# Worked Problems in Binder Design: PqqD

The target is the pyrroloquinoline quinone biosynthesis protein PqqD (the sequence may be one domain of it).

Target sequence: MLRKNKPKKRRLPTIDEFLKYIPKRADLEWSTNQEGLVEIKMEKFSSNFGKSFLKVIKKENYFTANMDKYGSLVWKNSDGKKTVKEILKIMEKEFPKQENLDQRLILFLQQMNSLRYINL

Starting binder sequence: MEERRFDLARFLSGPAMPGPPDDPEVAAQQFEVMAEDFGIPEDLVEDFLRALEENPGVPASELFNRYQRELWRRYYEAMQ

Folding the sequences together gives this model.
């Protein structure tokens, strides 16, 4: 059975607006492995909202989110003190031959915000 | 007059986004959350869940990345 589309709730920022955001890691347990890559302990979502505010409380299992080199750099620098533009400059210095880093960073941060890893 | 826009063709043909989930349960939960947040029709979510069930030998991260590309294509095309 097909469900109806839910209304869009997100405002779509322009690239210039997004560059001014100051991302901050959610208060999650995390560490780096021997290669310097970030590992984050995260609660699983439930299919029925997963929050006590919705009157359904489930005991969630945890999983480890493993970041690659790009995600690790973004995570470490999403400290609530740097704009996205400043993080982009750090990425460009670290990955000088990678193209399209601005779009990749913005999409990554939108994903991380939707999944509650990073607050924008 | 031109506005800065995402290069969807380049993104859709490029490497996978960092951090795709490997656990099918986590992949399904995360995809559902993302589709809801970005206003994506349930048919794409249903297709992804079916792909996970029908392809247990394919890494969940590979399936997630295929369907995530379609999710982003729909999201940004709706805003054009």
């Amino acid at each position: 059975m097909l469900r109806k589309n839910k209304p869009k709730k997100r405002r779509l920022p322009t690239i210039d607006e997004f560059l001014k955001y100051i991302p901050k890691r959610a208060d999650l347990e995390w560490s780096t492995n021997q290669e310097g890559l970030v590992e984050i302990k995260m609660e699983k979502f439930s299919s029925n909202f997963g929050k006590s505010f919705l009157k359904v409380i489930k005991k969630e299992n945890y999983f480890t989110a493993n970041m690659d080199k790009y995600g690790s750099l973004v995570w470490k620098n999403s400290d609530g003190k740097k704009t996205v533009k400043e993080i982009l400059k750090i990425m460009e210095k670290e990955f000088p031959k990678q193209e399209n880093l601005d779009q990749r960073l913005i999409l990554f941060l939108q994903q991380m915000n939707s999944l509650r890893y990073i607050n924008l | 007059m031109e506005e800065r826009r995402f290069d969807l063709a380049r993104f859709l043909s490029g490497p996978a986004m960092p951090g795709p989930p490997d656990d099918p349960e986590v992949a399904a939960q995360q995809f559902e959350v993302m589709a809801e947040d970005f206003g994506i029709p349930e048919d794409l979510v249903e297709d992804f869940l079916r792909a996970l069930e029908e392809n247990p030998g394919v890494p969940a991260s590979e399936l997630f990345n295929r369907y995530q590309r379609e999710l982003w294509r729909r999201y940004y095309e709706a805003m054009q």

Nothing here was measured in a laboratory: the structures are computed, and each effect is called from how a structure prediction model scores the interface.

## Trial 1: E42K/D43E

**Problem.** The incumbent, meaning the best design so far, is the starting binder. Glu42 and Asp43 sit in its third helix. How does E42K/D43E alter the way the binder recognises the target?

**Solution.** Predicted recognition is about unchanged, so the incumbent stays. Neither original side chain has a steady contact with the target. Lys42 only grazes the target's Phe49, and Glu43 still reaches nothing. The likely reason is position: reversing a charge at 42 matters little where the side chain has no partner.

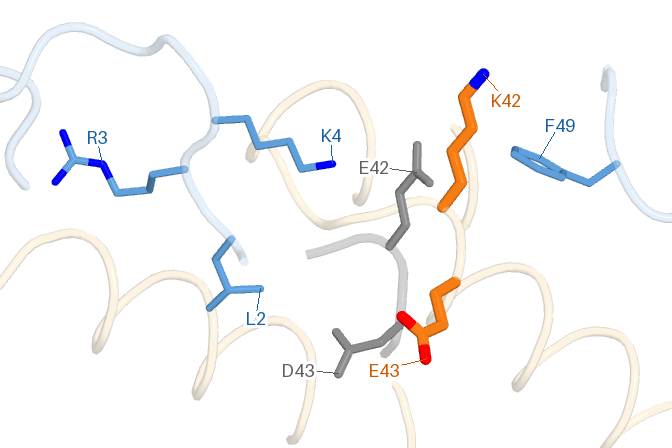
Close-up of E42K/D43E, with old side chains in gray, new ones in orange and the target's Leu2, Arg3, Lys4 and Phe49 in blue. The close-ups each come from a single predicted structure, whose polar contacts are dashed; the text follows the consensus of the predictions, so the two can differ.

## Trial 2: F6N/F64M

**Problem.** Phe6 lies in the binder's N-terminal loop, and Phe64 in its fourth helix. Does F6N/F64M reduce the binder's affinity for the target?

**Solution.** Yes, predicted affinity falls by a large margin, and the incumbent stays. Phe6 had rested against the target's Gln103, Ile106 and Leu107, while Phe64 made only slight contact with Gln111. The model no longer places the variant with confidence, so its new contacts cannot be read. Polar asparagine is probably a poor substitute among those nonpolar neighbours, but the two changes were not separated.

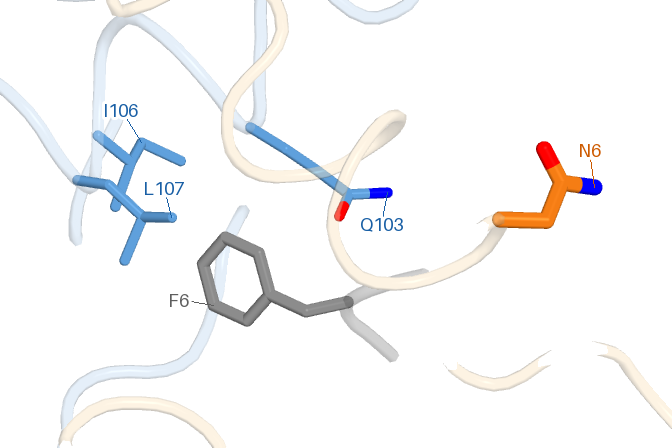
Close-up of F6N, with the variant laid onto the earlier design's pose and the target's Gln103, Ile106 and Leu107 shown.

## Trial 3: P18L/G19E

**Problem.** Pro18 and Gly19 are neighbours in the loop leading to the binder's second helix. How would P18L/G19E change the binder's engagement with the target?

**Solution.** It is predicted to strengthen engagement greatly, and both changes are carried forward in a new incumbent. Pro18 touched only the target's Phe108; Leu18 also reaches Gln111 and Met112. Gly19 merely brushed Asn66, whereas Glu19 packs against it and pairs with it backbone to backbone. The binder also shifts, and Met17 gains a backbone pairing with the target's Asp68. Leucine's larger nonpolar side chain plausibly helps, though the credit cannot be divided between the two changes.

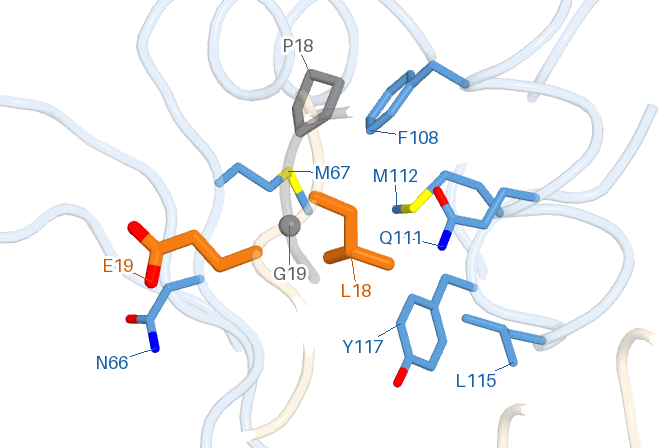
Close-up of P18L/G19E, with the target's Asn66, Met67, Phe108, Gln111, Met112, Leu115 and Tyr117.

## Trial 4: R10Q

**Problem.** Arg10 of the binder is in its first helix, against the target's Asn100. In a hypothetical where the incumbent acquires R10Q, which direction would binding move?

**Solution.** Upward, according to the prediction, and plainly so: R10Q joins P18L/G19E in the new incumbent. Its own contact shrinks, since Gln10 barely meets Asn100. The gains lie elsewhere: the binder's Phe6 now packs on Gln103 and Leu107, and its Leu8 on Leu107. Some contacts go, including a hydrogen bond from Ser13 to Asn100. The added nonpolar contact may outweigh these losses, but why this change brings it about is not clear from the contacts.

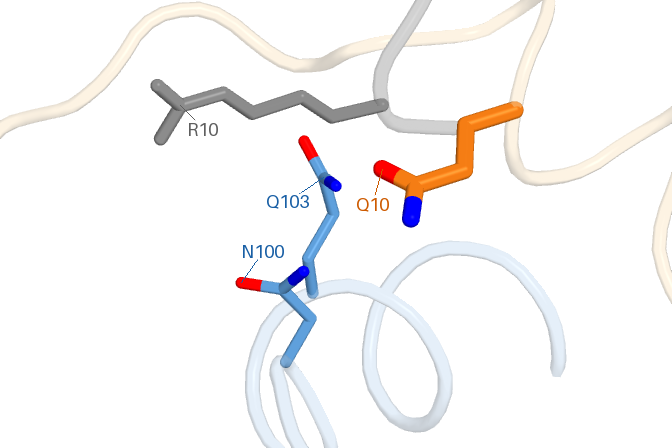
Close-up of R10Q, with the old binder laid onto the new pose and the target's Asn100 and Gln103 shown.

## Trial 5: M17I

**Problem.** Met17 sits in the loop before the second helix. Can you please tell me, is the M17I variant better, worse, or the same as the incumbent for binding the target?

**Solution.** Much worse, by the model's estimate, so methionine stays. Met17 packs on the target's Asp68, Tyr70, Gly71, Arg104 and Phe108. Ile17 keeps the backbone pairing with Asp68 but packs only on Tyr70 and Phe108. Both side chains are nonpolar, so the difference probably lies in shape and reach: the shorter, branched isoleucine covers less of this patch.

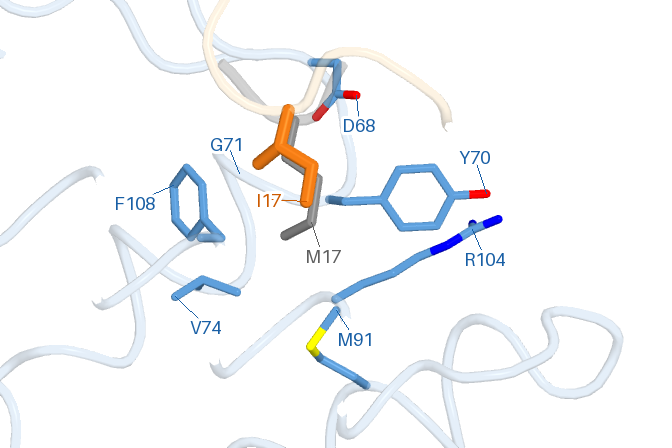
Close-up of M17I, with the target's Asp68, Tyr70, Gly71, Val74, Met91, Arg104 and Phe108.

## Trial 6: M1D/F38S

**Problem.** Met1 begins the binder's N-terminal loop, and Phe38 is in its second helix. How does M1D/F38S alter the way the binder recognises the target?

**Solution.** Recognition is predicted to worsen, and neither change is kept. Met1 had packed on the target's Ile15 and Leu19; Asp1 has no steady contact. Phe38 had packed on Ser114, which Ser38 hardly meets. Phe6 also loses Ile15. Replacing two nonpolar side chains with polar ones likely costs contact, but the trial cannot say which loss matters more.

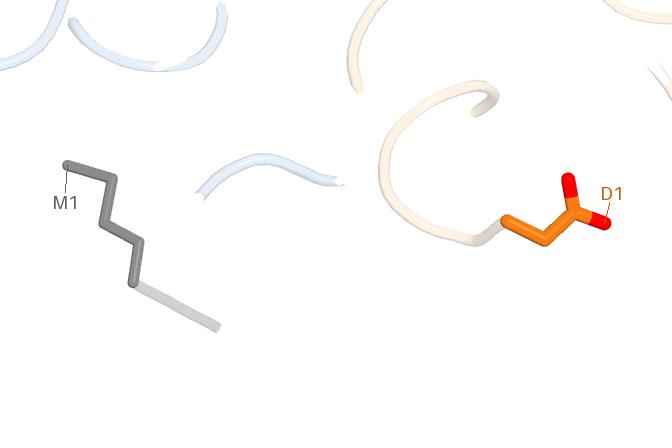
Close-up of M1D, with the old binder laid onto the new pose and no target residue close enough to be drawn.

## Trial 7: E19R

**Problem.** Glu19, in the loop before the second helix, now pairs with the target's Asn66. Does E19R reduce the binder's affinity for the target?

**Solution.** No, predicted affinity holds about steady, and the incumbent keeps Glu19. Arg19 retains the backbone pairing and the packing on Asn66, and adds contact with Met67. Since the charge reverses without much effect, the backbone pairing is probably more important here than the sign of the side chain's charge.

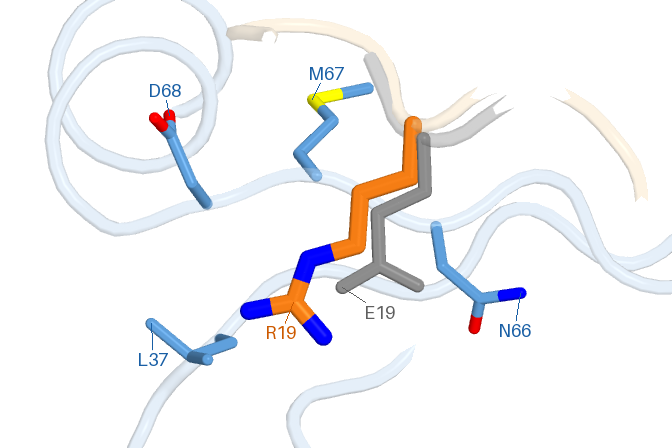
Close-up of E19R, with the target's Leu37, Asn66, Met67 and Asp68.

## Trial 8: V26R

**Problem.** Val26 is in the second helix, packed on the target's Phe63. How would V26R change the binder's engagement with the target?

**Solution.** It is predicted to weaken engagement severely, so valine stays. Arg26 still packs on Phe63 and even gains a side-chain hydrogen bond to the backbone of Thr64. Yet the binder shifts, and Phe6, Leu8 and Phe11 lose contacts with the target's Ile15, Leu107 and Phe108 respectively. A large charged side chain probably fits poorly where a small nonpolar one had sat, and the new bond does not make up for it.

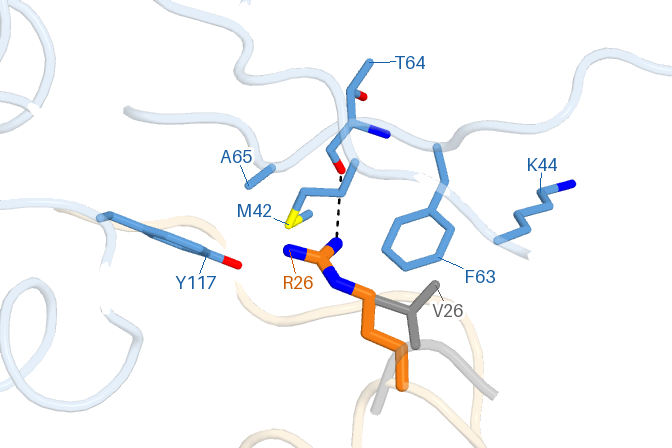
Close-up of V26R, with the target's Met42, Lys44, Phe63, Thr64, Ala65 and Tyr117.

## Trial 9: F11Y

**Problem.** Phe11 of the first helix lies against the target's Leu107 and Phe108. In a hypothetical where the incumbent acquires F11Y, which direction would binding move?

**Solution.** Downward, the model expects, and the incumbent stands. Tyr11 keeps Leu107 but exchanges Phe108 for Arg104. Away from the change, Gln29 loses its hydrogen bond to the backbone of the target's Phe45. Tyrosine is still aromatic, so the added polar hydroxyl is the likelier problem in this nonpolar spot.

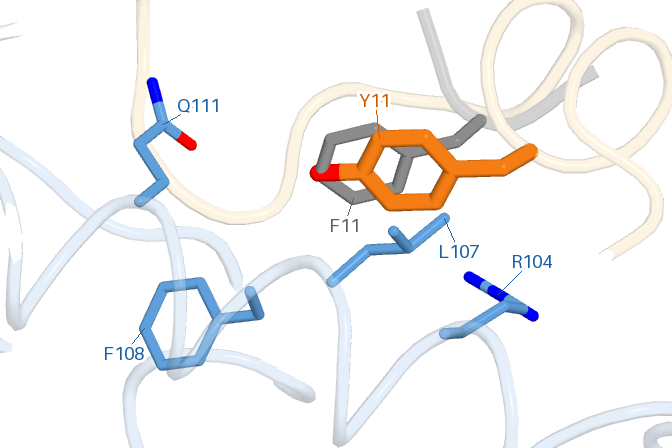
Close-up of F11Y, with the target's Arg104, Leu107, Phe108 and Gln111.

## Trial 10: F6V

**Problem.** Phe6 in the N-terminal loop now touches the target's Ile15, Gln103, Ile106 and Leu107. Can you please tell me, is the F6V variant better, worse, or the same as the incumbent for binding the target?

**Solution.** About the same, as predicted, so Phe6 remains. Val6 packs only on Ile106, but Arg4 gains both packing and a backbone pairing with Ile15. Valine is smaller yet still nonpolar, which may be why the loss is tolerated.

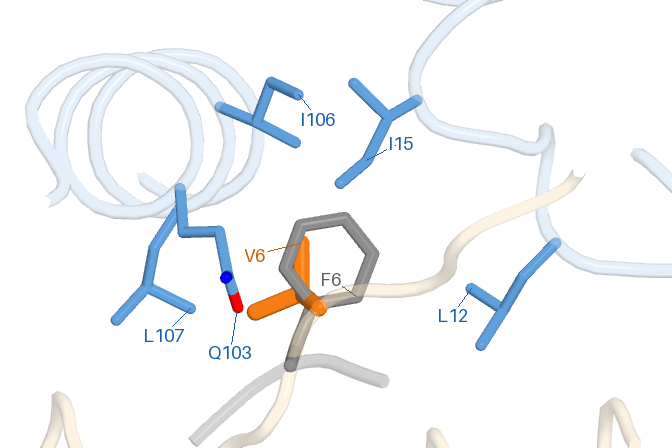
Close-up of F6V, with the target's Leu12, Ile15, Gln103, Ile106 and Leu107.

## Trial 11: R4M

**Problem.** Arg4, also in the N-terminal loop, forms a salt bridge with the target's Asp102 and a hydrogen bond to Asn100. How does R4M alter the way the binder recognises the target?

**Solution.** Predicted recognition is roughly unchanged, and Arg4 stays in the incumbent. Met4 gives up both polar contacts and packs instead on the target's Pro13, Thr14, Ile15, Phe18 and Ile106. Nonpolar contact seems to compensate for the lost charge pair.

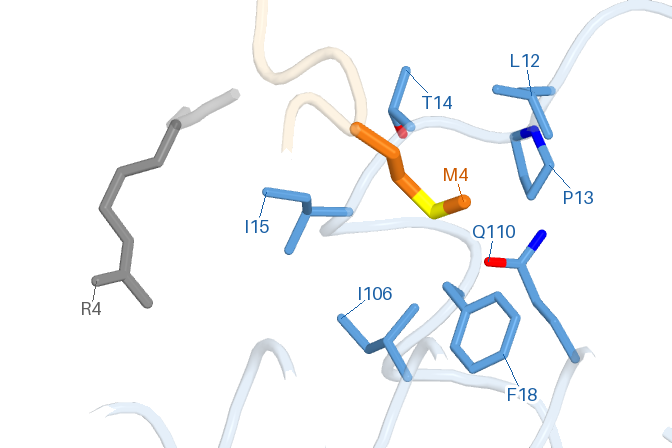
Close-up of R4M, with the old binder laid onto the new pose and the target's Leu12, Pro13, Thr14, Ile15, Phe18, Ile106 and Gln110 shown.

## Trial 12: P15H/E19Y

**Problem.** Pro15 and Glu19 both belong to the loop between the first two helices. Does P15H/E19Y reduce the binder's affinity for the target?

**Solution.** Yes, predicted affinity drops sharply, and neither change is kept. Pro15 had only light contact with the target's Asp68 and Arg104; His15 has none that is steady. Tyr19 keeps the backbone pairing with Asn66 and adds packing on Met67 and Asp68. The local contacts therefore do not explain the size of the fall, although Phe6 and Leu8 both lose Leu107. Which change is responsible remains open.

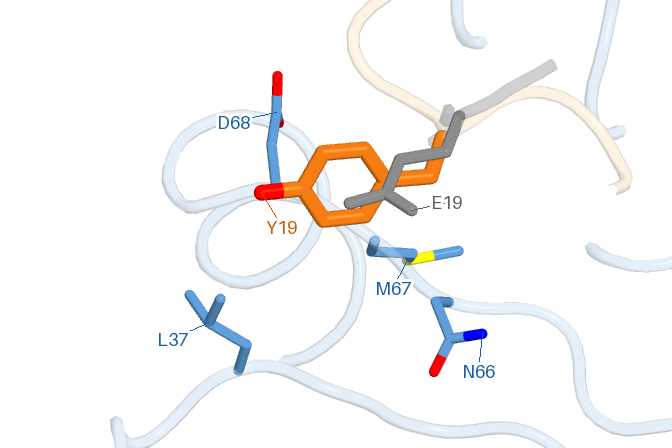
Close-up of E19Y, with the target's Leu37, Asn66, Met67 and Asp68.

## Trial 13: F11Y/L18F

**Problem.** F11Y returns, now paired with a change to Leu18, which packs on the target's Gln111 and Met112. How would F11Y/L18F change the binder's engagement with the target?

**Solution.** It is predicted to weaken engagement by a wide margin, so the incumbent stays. Tyr11 keeps only Leu107. Phe18 touches more than leucine did: Met67, Phe108, Met112, Leu115 and Tyr117. Even so, the pair fares worse than F11Y did alone, which suggests that the bulkier Phe18 adds harm in this setting. Phe6, Leu8 and Val33 each lose a contact elsewhere.

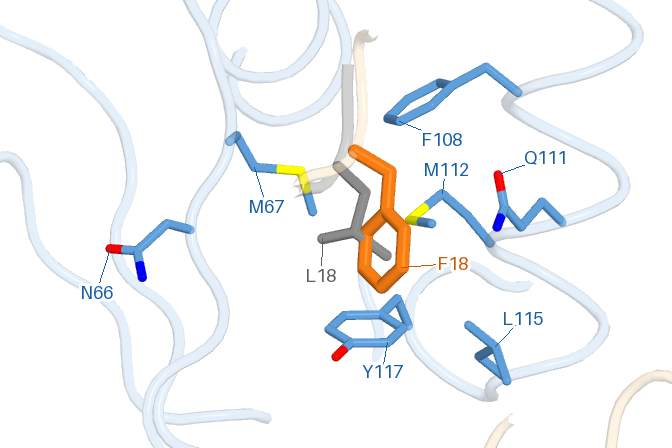
Close-up of L18F, with the target's Asn66, Met67, Phe108, Gln111, Met112, Leu115 and Tyr117.

## Trial 14: Q29L

**Problem.** Gln29 in the second helix packs on the target's Phe45, and its side chain hydrogen-bonds to that residue's backbone. In a hypothetical where the incumbent acquires Q29L, which direction would binding move?

**Solution.** Downward, by prediction, and glutamine is retained. Leu29 loses both contacts with Phe45 and only skims Lys44. A leucine side chain cannot form hydrogen bonds, which probably accounts for part of the decline.

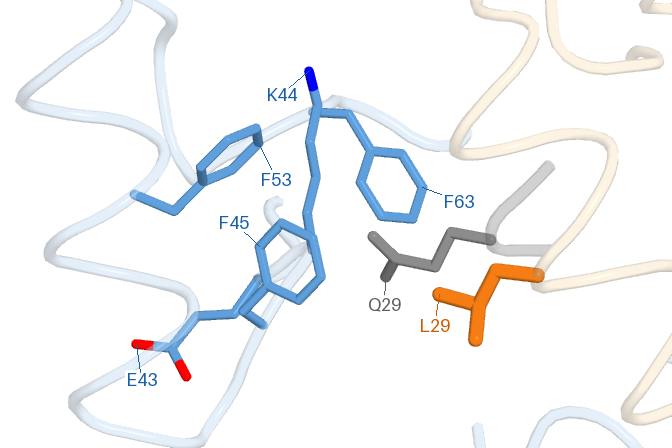
Close-up of Q29L, with the target's Glu43, Lys44, Phe45, Phe53 and Phe63.

## Trial 15: L18Y/E25A

**Problem.** Leu18 is in the loop before the second helix; Glu25 is in that helix, lightly touching the target's Phe53 and Val56. Can you please tell me, is the L18Y/E25A variant better, worse, or the same as the incumbent for binding the target?

**Solution.** Worse, the model predicts, and both original residues stay. Tyr18 gains many neighbours, among them Ala65, Met67 and Leu115, plus a hydrogen bond to Tyr117. Ala25 reaches nothing steadily. The binder shifts, and Phe6 and Leu8 lose their packing on Leu107. Tyrosine's extra bulk may force that shift, but E25A could also contribute.

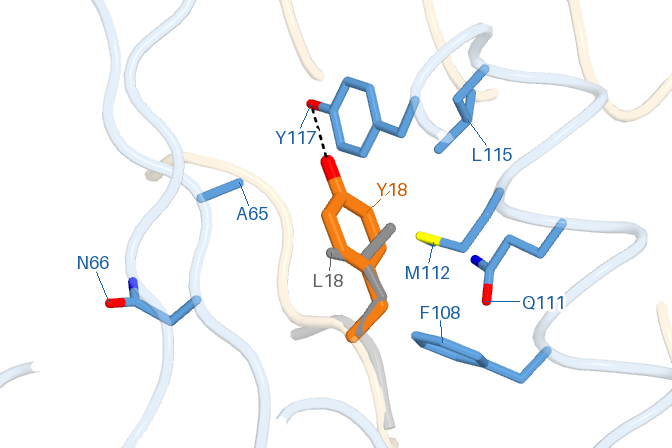
Close-up of L18Y, with the target's Ala65, Asn66, Phe108, Gln111, Met112, Leu115 and Tyr117.

## Trial 16: W72I

**Problem.** Trp72, in the fourth helix, covers the target's Leu107, Gln110 and Gln111. How does W72I alter the way the binder recognises the target?

**Solution.** Recognition is predicted to worsen, so tryptophan stays. Ile72 holds on to Leu107 but loses both glutamines. The binder shifts, and Phe6 gives up Ile15, Ile106 and Leu107. Isoleucine is probably too small to cover the surface that tryptophan did.

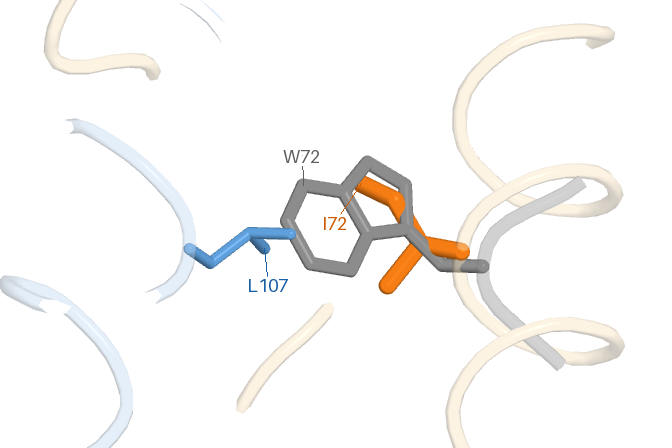
Close-up of W72I, with the old binder laid onto the new pose and the target's Leu107 shown.

## Trial 17: D7S

**Problem.** Asp7, in the N-terminal loop, hydrogen-bonds through its backbone to the target's Gln103. Does D7S reduce the binder's affinity for the target?

**Solution.** Yes, predicted affinity decreases greatly, and Asp7 is kept. Ser7 has no steady contact, and Phe6 and Phe11 lose Ile15 and Phe108. Serine has a backbone too, so the lost bond suggests that the loop sits differently; the contacts do not show why.

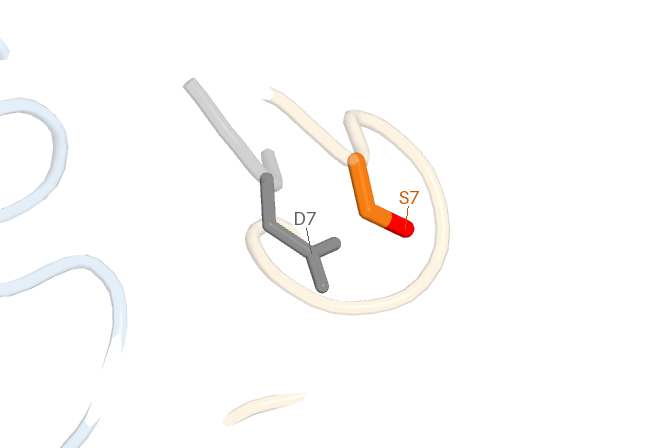
Close-up of D7S, with the old binder laid onto the new pose and no target residue close enough to be drawn.

## Trial 18: E32R

**Problem.** Glu32 is in the second helix, at the edge of the target's Ser47. How would E32R change the binder's engagement with the target?

**Solution.** It is predicted to weaken engagement, and the incumbent keeps Glu32. The slight contact with Ser47 disappears, which alone seems too little to explain the result. The binder also shifts: Arg4 loses its salt bridge with Asp102, and Phe6 loses Ile106 and Leu107. How the reversed charge leads to this is not evident.

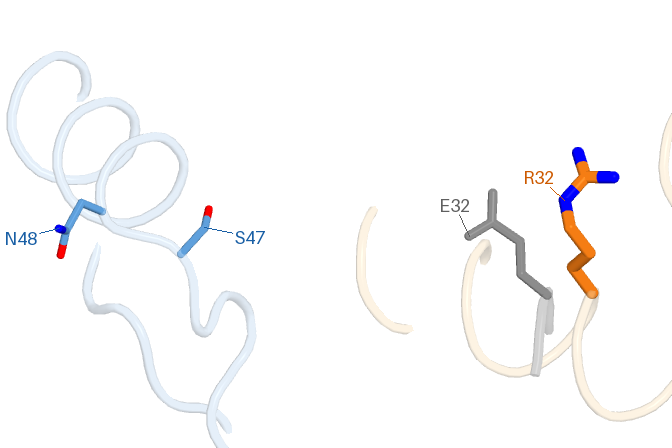
Close-up of E32R, with the target's Ser47 and Asn48.

## The Resulting Design

The last incumbent is the overall best. It carries R10Q/P18L/G19E and is predicted to be far better than the starting binder.

Final binder sequence: MEERRFDLAQFLSGPAMLEPPDDPEVAAQQFEVMAEDFGIPEDLVEDFLRALEENPGVPASELFNRYQRELWRRYYEAMQ

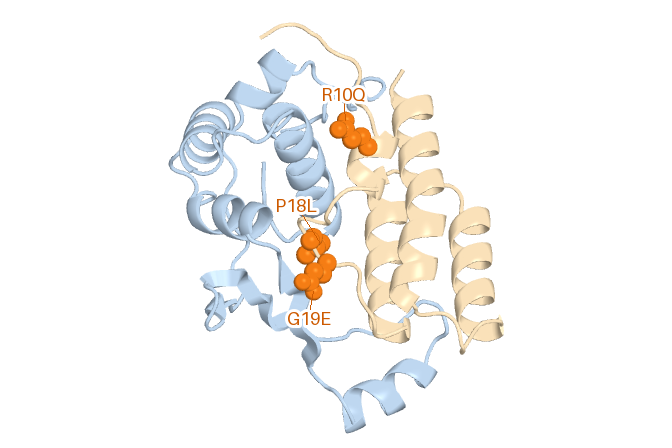
The whole final complex, with the target in pale blue, the binder in pale orange and the side chains that differ from the start as orange spheres.

## What This Target Wants from a Binder

The predictions favor nonpolar side chains against the target's helical surface around Ile15, Ile106, Leu107 and Phe108. Position 11 suits phenylalanine better than tyrosine, position 17 methionine better than isoleucine, and position 72 a broad tryptophan. Position 6 accepts valine as well as phenylalanine; asparagine did badly there, though alongside another change. Position 4 works with either a charged arginine or a nonpolar methionine.

At position 18, leucine appears to suit the pocket near Gln111 and Met112. Its gain came together with G19E, and the larger aromatics failed only in combination with other changes, so both lessons are tentative. Position 19 pairs with Asn66 through its backbone and tolerates either charge.

Along the second helix, the predictions favor a small nonpolar residue at 26, glutamine at 29 for the backbone of Phe45, and glutamate rather than arginine at 32. Asp7 is worth keeping, as is glutamine rather than arginine at 10, even though their contacts do not fully explain why.

What to avoid is charge at position 26, lost reach at 17 and 72, and trust in contact number alone: several variants touched more of the target locally and were still predicted to bind less well.